Target, a DUF4296 domain-containing protein from Cytophagales: MFRNHFQSRWWSLLVSGWLMAACTAPEDERPDKLVPTDQMADILTEVHLAEARVSRMALTSIDSSNIVYKRLENQIIKKYQLDTAVYRKSYIFYSSHPREMETIYQQVTKNLQNIISGKTPKKT

Starting binder, a 116-residue nanobody: QVQLQESGGGLVQAGGSLRLSCVASGRSIAYALMVWFRQAPGKERKFVAAILYTVTKYAESVKGRFTISRDNAKNTVHLQMNSLKPEDTAVYYCHSFQPPGGGHYWGKGTQVTVSS

Predicted starting complex, target first:
Amino acid sequence: MFRNHFQSRWWSLLVSGWLMAACTAPEDERPDKLVPTDQMADILTEVHLAEARVSRMALTSIDSSNIVYKRLENQIIKKYQLDTAVYRKSYIFYSSHPREMETIYQQVTKNLQNIISGKTPKKT
Amino acid sequence: QVQLQESGGGLVQAGGSLRLSCVASGRSIAYALMVWFRQAPGKERKFVAAILYTVTKYAESVKGRFTISRDNAKNTVHLQMNSLKPEDTAVYYCHSFQPPGGGHYWGKGTQVTVSS
Repeated sequence: MFRNHFQSRWWSLLVSGWLMAACTAPEDERPDKLVPTDQMADILTEVHLAEARVSRMALTSIDSSNIVYKRLENQIIKKYQLDTAVYRKSYIFYSSHPREMETIYQQVTKNLQNIISGKTPKKT
Repeated sequence: QVQLQESGGGLVQAGGSLRLSCVASGRSIAYALMVWFRQAPGKERKFVAAILYTVTKYAESVKGRFTISRDNAKNTVHLQMNSLKPEDTAVYYCHSFQPPGGGHYWGKGTQVTVSS
């Protein structure tokens, strides 16, 4: 069992070059089209309300509840005139940025609490 | 993709306590809607408790006896069940909702049996 030094060195150079590129691999880069935190909070408020509607419809099948929820989510995204990819990339970005995501969810929970209590939703 | 695994079920006498855990893998659950459901044999699945960010909600039948909590460092949700009654006997399911894309995920469930 012989591994020649030339082939071993060749592999080492390729791995090193690949690892340097991987070490600079993006932690979710800020997208060109980023949904602002205020709008993301409004969208996610509606997303969580849509989940509550699915629950109230008494769906008992995982497949049925996923189908119904996906339709409602798409309607919400369309209402905000967003590309689905823009929404998804923005969510992924905020998921890796805890301070901004915390701001978003503080507003989401405030919005949901106001709706549940019958108070006028706070506009920003 | 999220995978949920429940643990901590078992046989306990009435008045006893159990602590259920639901370990999530694949994604952080810090901003997920995490829900415990239970299902007795031959009956529909019933809501028990939920947590979203800092907000918790409980079914009336368990208020004051059960507590839901989340440990973000361990990516785990707990259900502390005190003052257990025979009517609490069920399979307990952990459920996660995670946007985007309608991410509803279920664990396999853990059996809780409360003997009289």

The site is largely helical. The nanobody's CDR1 and CDR2 loops rest against the target's His48 and the stretch from Met101 to Thr109, while CDR3 lies across a surface that includes the target's Val47, Glu51, Tyr69 and Tyr91. Numbering runs sequentially along each chain and follows no antibody scheme.

Every structure and outcome here comes from computation, and none has been measured. Each candidate is built from, and compared with, the best design so far, called the incumbent. Swaps always refer to the binder.

## Valine at 31

What does Y31V do in CDR1?

Prediction: Affinity is predicted to fall. The binder's Tyr31 packs against the target's Met101 and Tyr105. Valine loses both contacts, only grazing the target's Tyr91, and the nanobody shifts position. A short, branched side chain probably cannot span the gap that the ring fills, so the starting design stays.

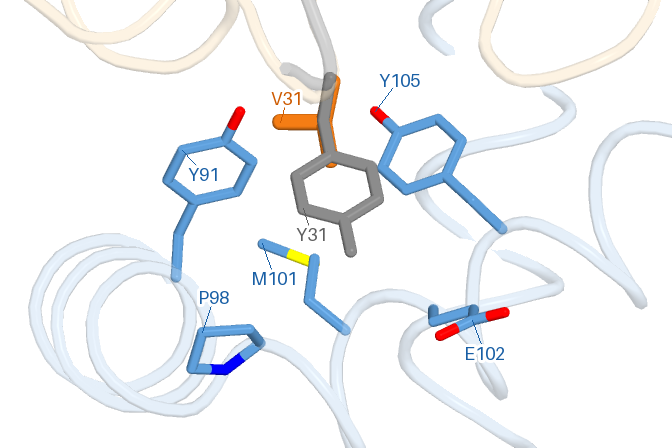
Y31V near the target's Tyr91, Met101 and Tyr105, with the old side chain gray, the new one orange and target residues blue. These views use one predicted model apiece and draw its polar contacts as dashes; a bond that most other predictions lack is treated as absent in the text.

## Leucine at 31

How does the longer hydrophobic side chain of Y31L fare?

Prediction: Predicted affinity decreases sharply, and the calculation finds no reliable binding position. Leucine reaches farther than valine but has no flat face to lay against the target's Met101 and Tyr105. Hydrophobicity alone appears insufficient here.

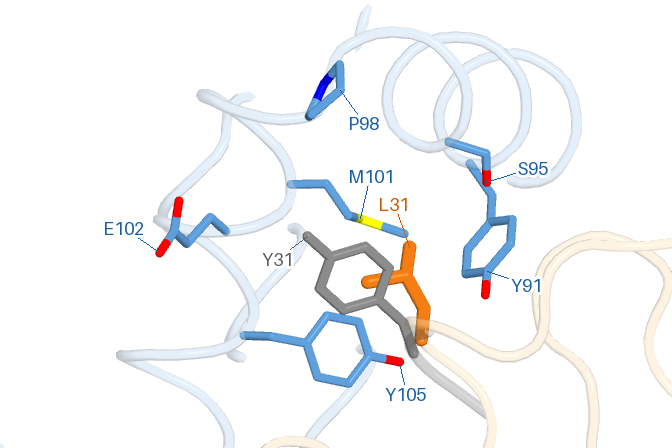
Y31L overlaid on the incumbent's pose, near the target's Met101 and Tyr105.

## Asparagine at 52

What happens with L52N in CDR2?

Prediction: The calculation strongly disfavors it. The binder's Leu52 sits against the target's His48 and Tyr105, whereas the asparagine candidate cannot be placed with confidence. A short polar amide is plausibly a poor substitute for a hydrocarbon against those two rings.

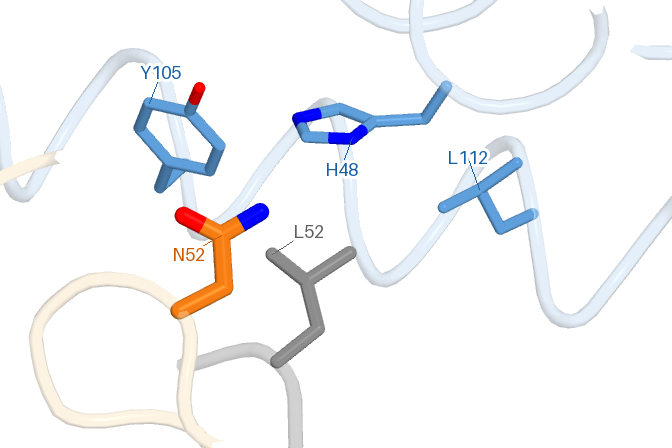
L52N beside the target's His48, Tyr105 and Leu112.

## Phenylalanine at 52

And if the same position gets a ring, through L52F?

Prediction: Predicted affinity is lower. Phenylalanine keeps leucine's contacts with the target's His48 and Tyr105 and also reaches Val108 and Leu112. The extra contacts do not explain the decline, though the rigid ring may fit less comfortably. Leucine stays.

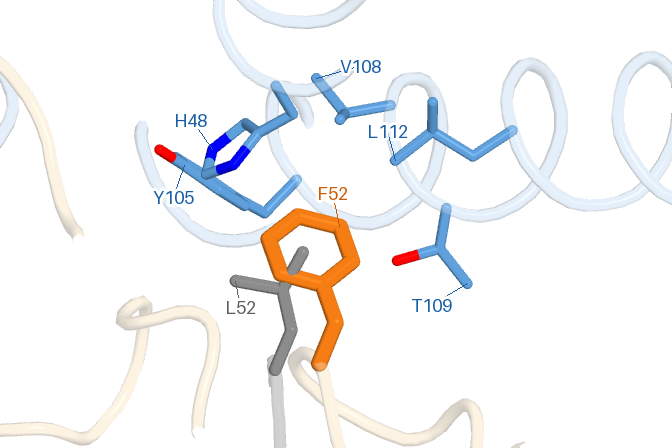
L52F among the target's His48, Tyr105, Val108 and Leu112.

## Two tyrosines together

What comes of Y31F + Y53G?

Prediction: Predicted affinity falls steeply, with no dependable model of the complex. In the incumbent, the binder's Tyr53 hydrogen-bonds to the target's Glu102 and packs against both Glu102 and Tyr105. Glycine removes that whole side chain, while phenylalanine at 31 removes only a hydroxyl. Glycine is the likelier cause, but this pair cannot separate them.

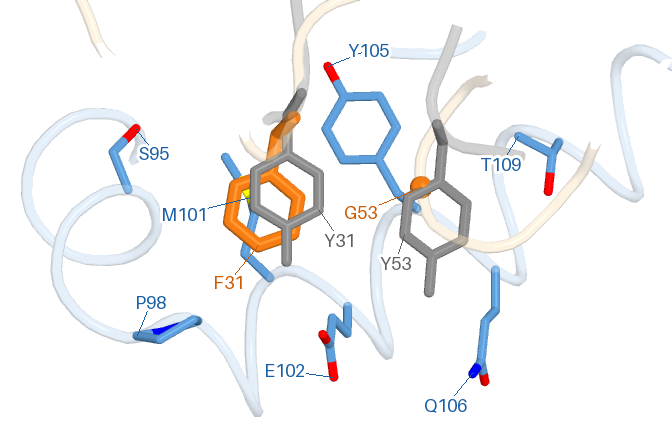
Y31F + Y53G near the target's Met101, Glu102 and Tyr105.

## Arginine at 31

How does a positive charge, Y31R, suit CDR1?

Prediction: Predicted affinity is much lower, and the nanobody's placement becomes uncertain. Arginine is long and could in principle pair with the target's nearby Glu102. However, the binder's Tyr31 leans on the largely nonpolar Met101 and Tyr105, where a flexible, charged side chain seems a poor replacement.

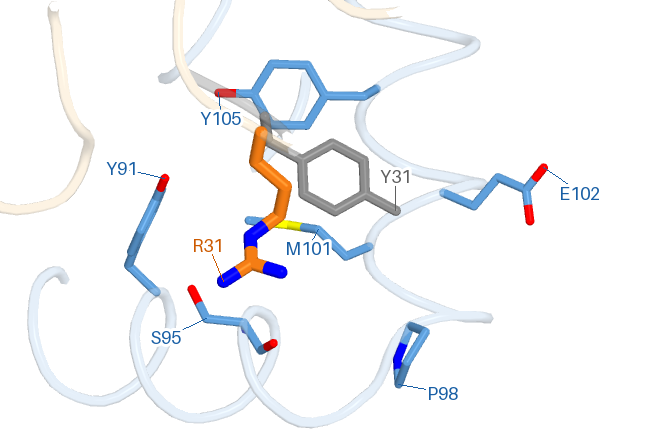
Y31R superimposed on the incumbent's pose, near the target's Met101, Glu102 and Tyr105.

## A pair in CDR1

What is the effect of R27Q + Y31L?

Prediction: This candidate is heavily disfavored by the calculation and yields no trustworthy pose. The binder's Arg27 only brushes the target's Tyr91 in the incumbent. Since Y31L alone has the same outcome, we learn only that glutamine at 27 does not rescue it.

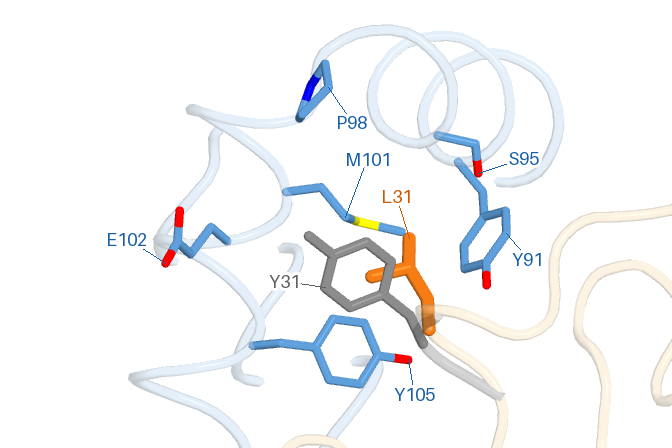
The Y31L swap laid onto the incumbent's pose, near the target's Tyr91, Met101 and Tyr105.

## Glutamate at 31

What about a negative charge, Y31E?

Prediction: There is a large decrease in predicted affinity, again without a credible binding position. Glutamate gives up the ring that packs on the target's Met101 and Tyr105, and it may also be repelled by the target's Glu102. Neither charge appears to suit this spot.

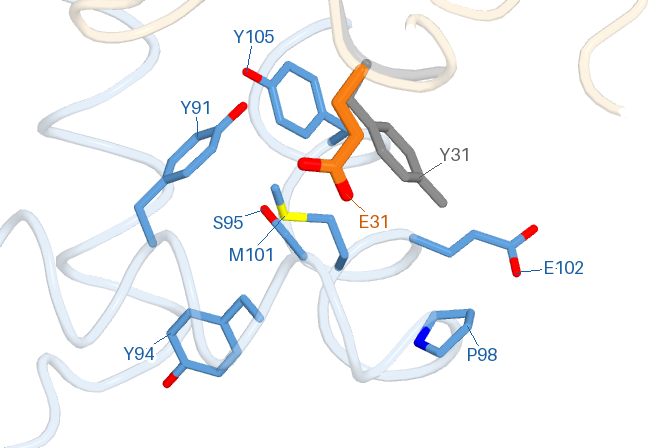
Y31E overlaid on the incumbent's pose, beside the target's Met101, Glu102 and Tyr105.

## Isoleucine at 33

What follows from L33I in CDR1?

Prediction: Predicted affinity falls sharply, and the calculation cannot settle on a pose. The binder's Leu33 makes only slight contact with the target's Glu51, so lost contacts hardly account for this. Isoleucine branches closer to the backbone and might disturb the loop's shape.

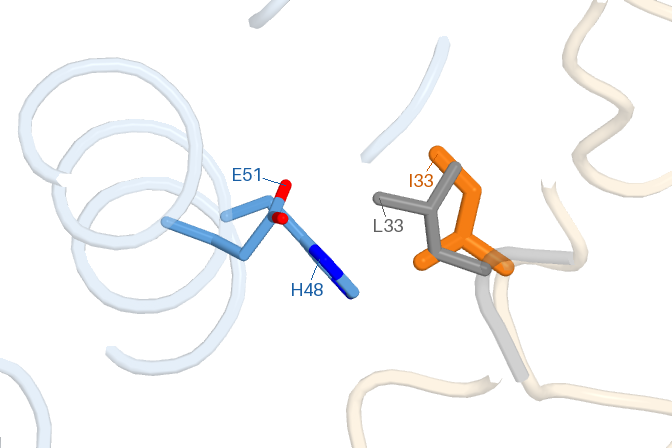
L33I placed on the incumbent's pose, near the target's His48 and Glu51.

## Threonine at 55

How does V55T play out in CDR2?

Prediction: Predicted affinity decreases. The binder's Val55 packs on the target's Thr109, while threonine makes only glancing contact with Thr109 and Gln113. The two side chains have similar shapes, so trading a methyl for a hydroxyl probably weakens a small nonpolar contact.

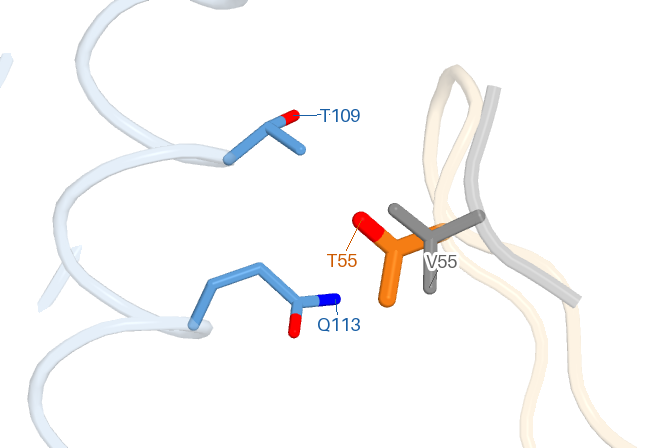
V55T next to the target's Thr109 and Gln113.

## Acids in two loops

What do the carboxylates of Y53E + P100D do?

Prediction: Predicted affinity is far lower, and no convincing pose emerges. Glutamate puts a negative charge where the binder's Tyr53 hydrogen-bonds to the target's acidic Glu102. Aspartate replaces a rigid CDR3 proline nestled against the target's Tyr87, Arg88 and Tyr91. Either swap could be responsible, and the starting design remains the incumbent.

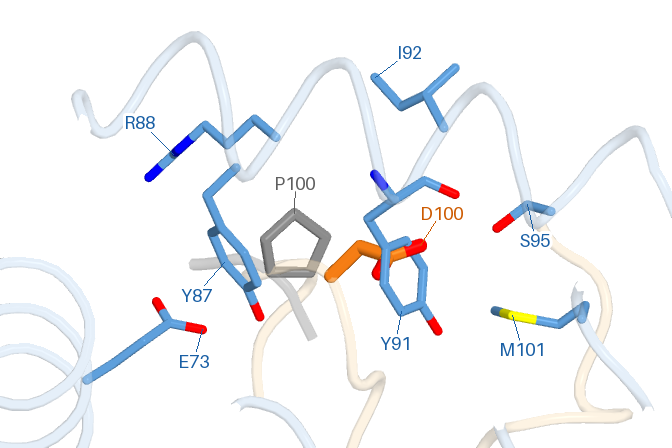
The P100D swap laid onto the incumbent's pose, near the target's Tyr87, Arg88 and Tyr91.

## Arginine at 33

How does the site respond to L33R?

Prediction: Predicted affinity rises. Where leucine hardly reaches the target's Glu51, arginine forms a salt bridge with it, packs on Ala52 and hydrogen-bonds to Ser55. Its length and charge appear well matched to this polar patch.

Elsewhere, the binder's framework Phe37 meets the target's Ser55, and the binder's Val55 gains contact with the target's Gln113. One possible cost is that the binder's Lys57 now lies near the target's Arg56, another positive charge. L33R joins the incumbent.

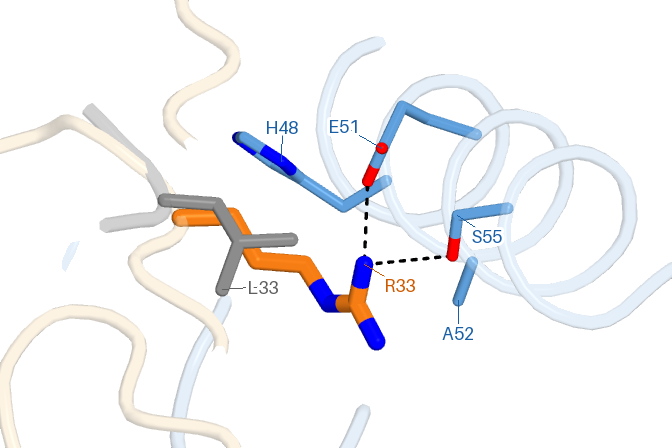
L33R beside the target's Glu51, Ala52 and Ser55.

## Arginine at 104

With Arg33 in place, what does H104R do in CDR3?

Prediction: Predicted affinity increases. Histidine simply packs on the target's Glu51. Arginine keeps that contact and adds a salt bridge, packs against the target's Ser65 and Tyr69, and hydrogen-bonds to Ser65 and Asn66. Its long, charged side chain can serve several polar partners at once, which likely explains the gain.

The binder's His95 also picks up a hydrogen bond to Glu51. On the other hand, its Pro99 loses a backbone hydrogen bond to the target's Tyr91, and its Arg33 comes near the target's like-charged Arg56. The incumbent now carries L33R + H104R.

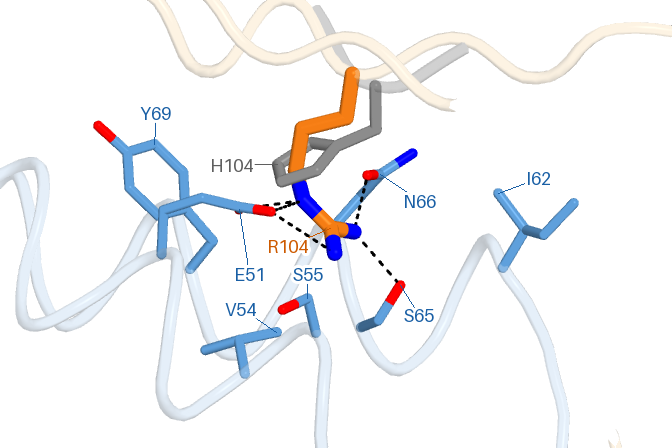
H104R among the target's Glu51, Ser65, Asn66 and Tyr69.

## Glutamine at 52

Where does L52Q leave the design?

Prediction: The calculation disfavors this swap. Glutamine still packs on the target's His48 and adds a hydrogen bond to it, but loses leucine's contact with Tyr105. The new bond apparently does not repay the lost nonpolar packing, and leucine is kept.

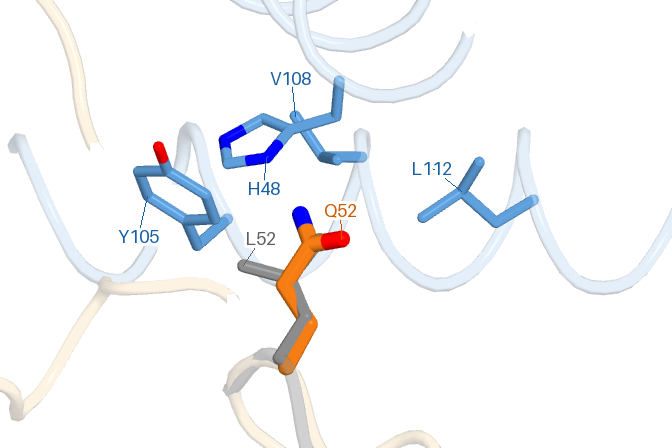
L52Q near the target's His48 and Tyr105.

## Polar swaps at 31 and 99

What is the result of Y31T + P99Q?

Prediction: Predicted affinity decreases substantially. Threonine retains contact with the target's Tyr105 but not Met101. Glutamine keeps proline's contacts with the target's Val47 and Tyr91, loses Leu44, and hydrogen-bonds to Tyr69, Glu73 and Tyr87.

The binder's Arg33 no longer sits close to the target's Arg56, but its Tyr53 and Pro100 lose packing on the target's Gln106 and Tyr87, respectively. Lost packing seems to outweigh the new hydrogen bonds, although neither swap is isolated. The incumbent stands.

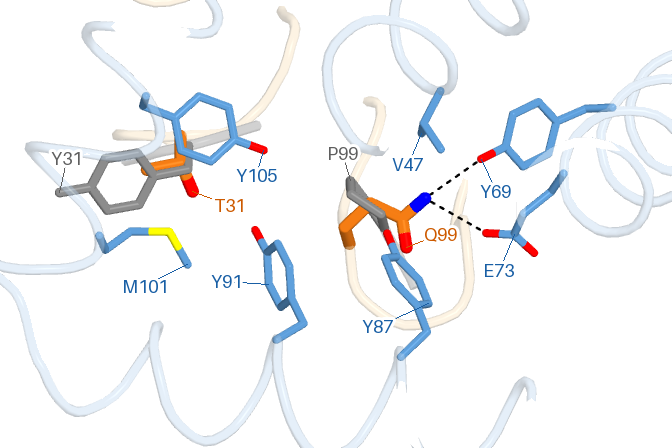
Y31T + P99Q with the target's Val47, Tyr69, Glu73, Tyr87, Tyr91, Met101 and Tyr105.

## Swaps at 31 and 57

How does Y31F + K57D compare?

Prediction: Predicted affinity is higher. Phenylalanine preserves tyrosine's packing on the target's Met101 and Tyr105 and adds Glu102. In CDR2, aspartate turns the like-charge encounter between the binder's Lys57 and the target's Arg56 into a salt bridge.

The binder's Tyr58 gains a backbone hydrogen bond to Arg56, and its framework residues Glu44 and Phe47 pack on the target's Thr60 and Ser55, respectively. The binder's Arg33 is no longer close to Arg56, while His95 loses its hydrogen bond to the target's Glu51 and Arg104 loses its packing there. The charge reversal is an appealing explanation, but the credit cannot be divided. Both swaps are carried forward.

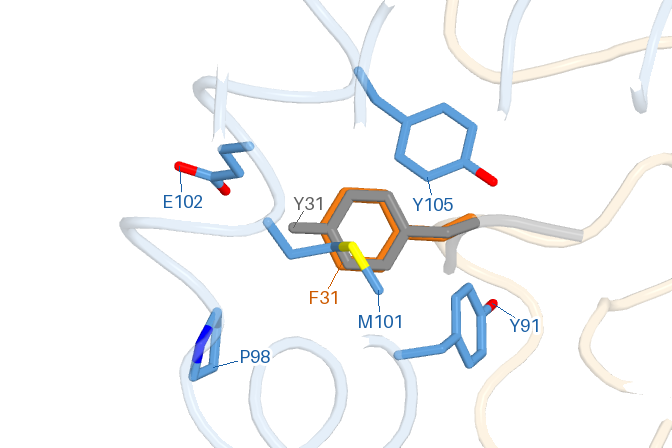
The Y31F swap near the target's Met101, Glu102 and Tyr105.

## The resulting design

The best design combines Y31F + L33R + K57D + H104R. Its predicted affinity is far higher than the starting design's, and its interface is modelled with confidence.

Final sequence: QVQLQESGGGLVQAGGSLRLSCVASGRSIAFARMVWFRQAPGKERKFVAAILYTVTDYAESVKGRFTISRDNAKNTVHLQMNSLKPEDTAVYYCHSFQPPGGGRYWGKGTQVTVSS

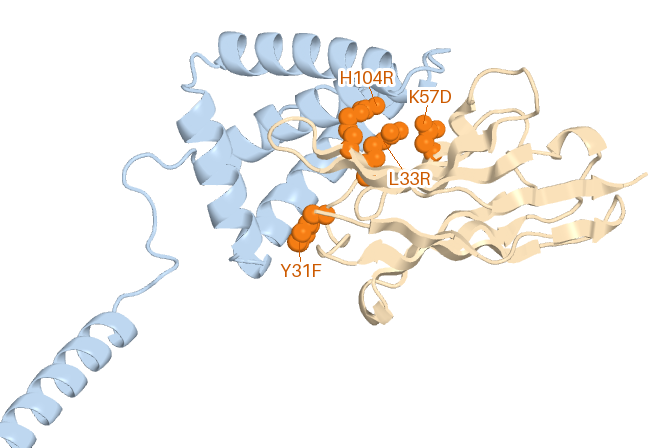
The final complex, with the target pale blue, the binder pale orange and the side chains that differ from the start as orange spheres.

## What this target wants

The predictions favor an aromatic ring at binder position 31, against the target's Met101 and Tyr105. In CDR2, they favor leucine at 52 against the target's His48 and Tyr105, and valine at 55 against Thr109. The binder's Tyr53, Pro99 and Pro100 also supply packing and look worth keeping, although they were changed only in pairs. Its Phe97 and Trp106 contact the target too, but are untested.

Around this core, the calculation favors complementary polar groups. Arginine at binder position 104 pairs with the target's Glu51 and hydrogen-bonds to Asn66. Arginine at 33 holds the target's Ala52 and Ser55, although its earlier salt bridge is absent from the final model. Aspartate at 57, favored together with Phe31, pairs with the target's Arg56.

The predictions argue against aliphatic or charged side chains at binder position 31, amides or phenylalanine at 52, isoleucine at 33 and threonine at 55. Added hydrogen bonds are disfavored in the candidates that give up nonpolar packing to make them.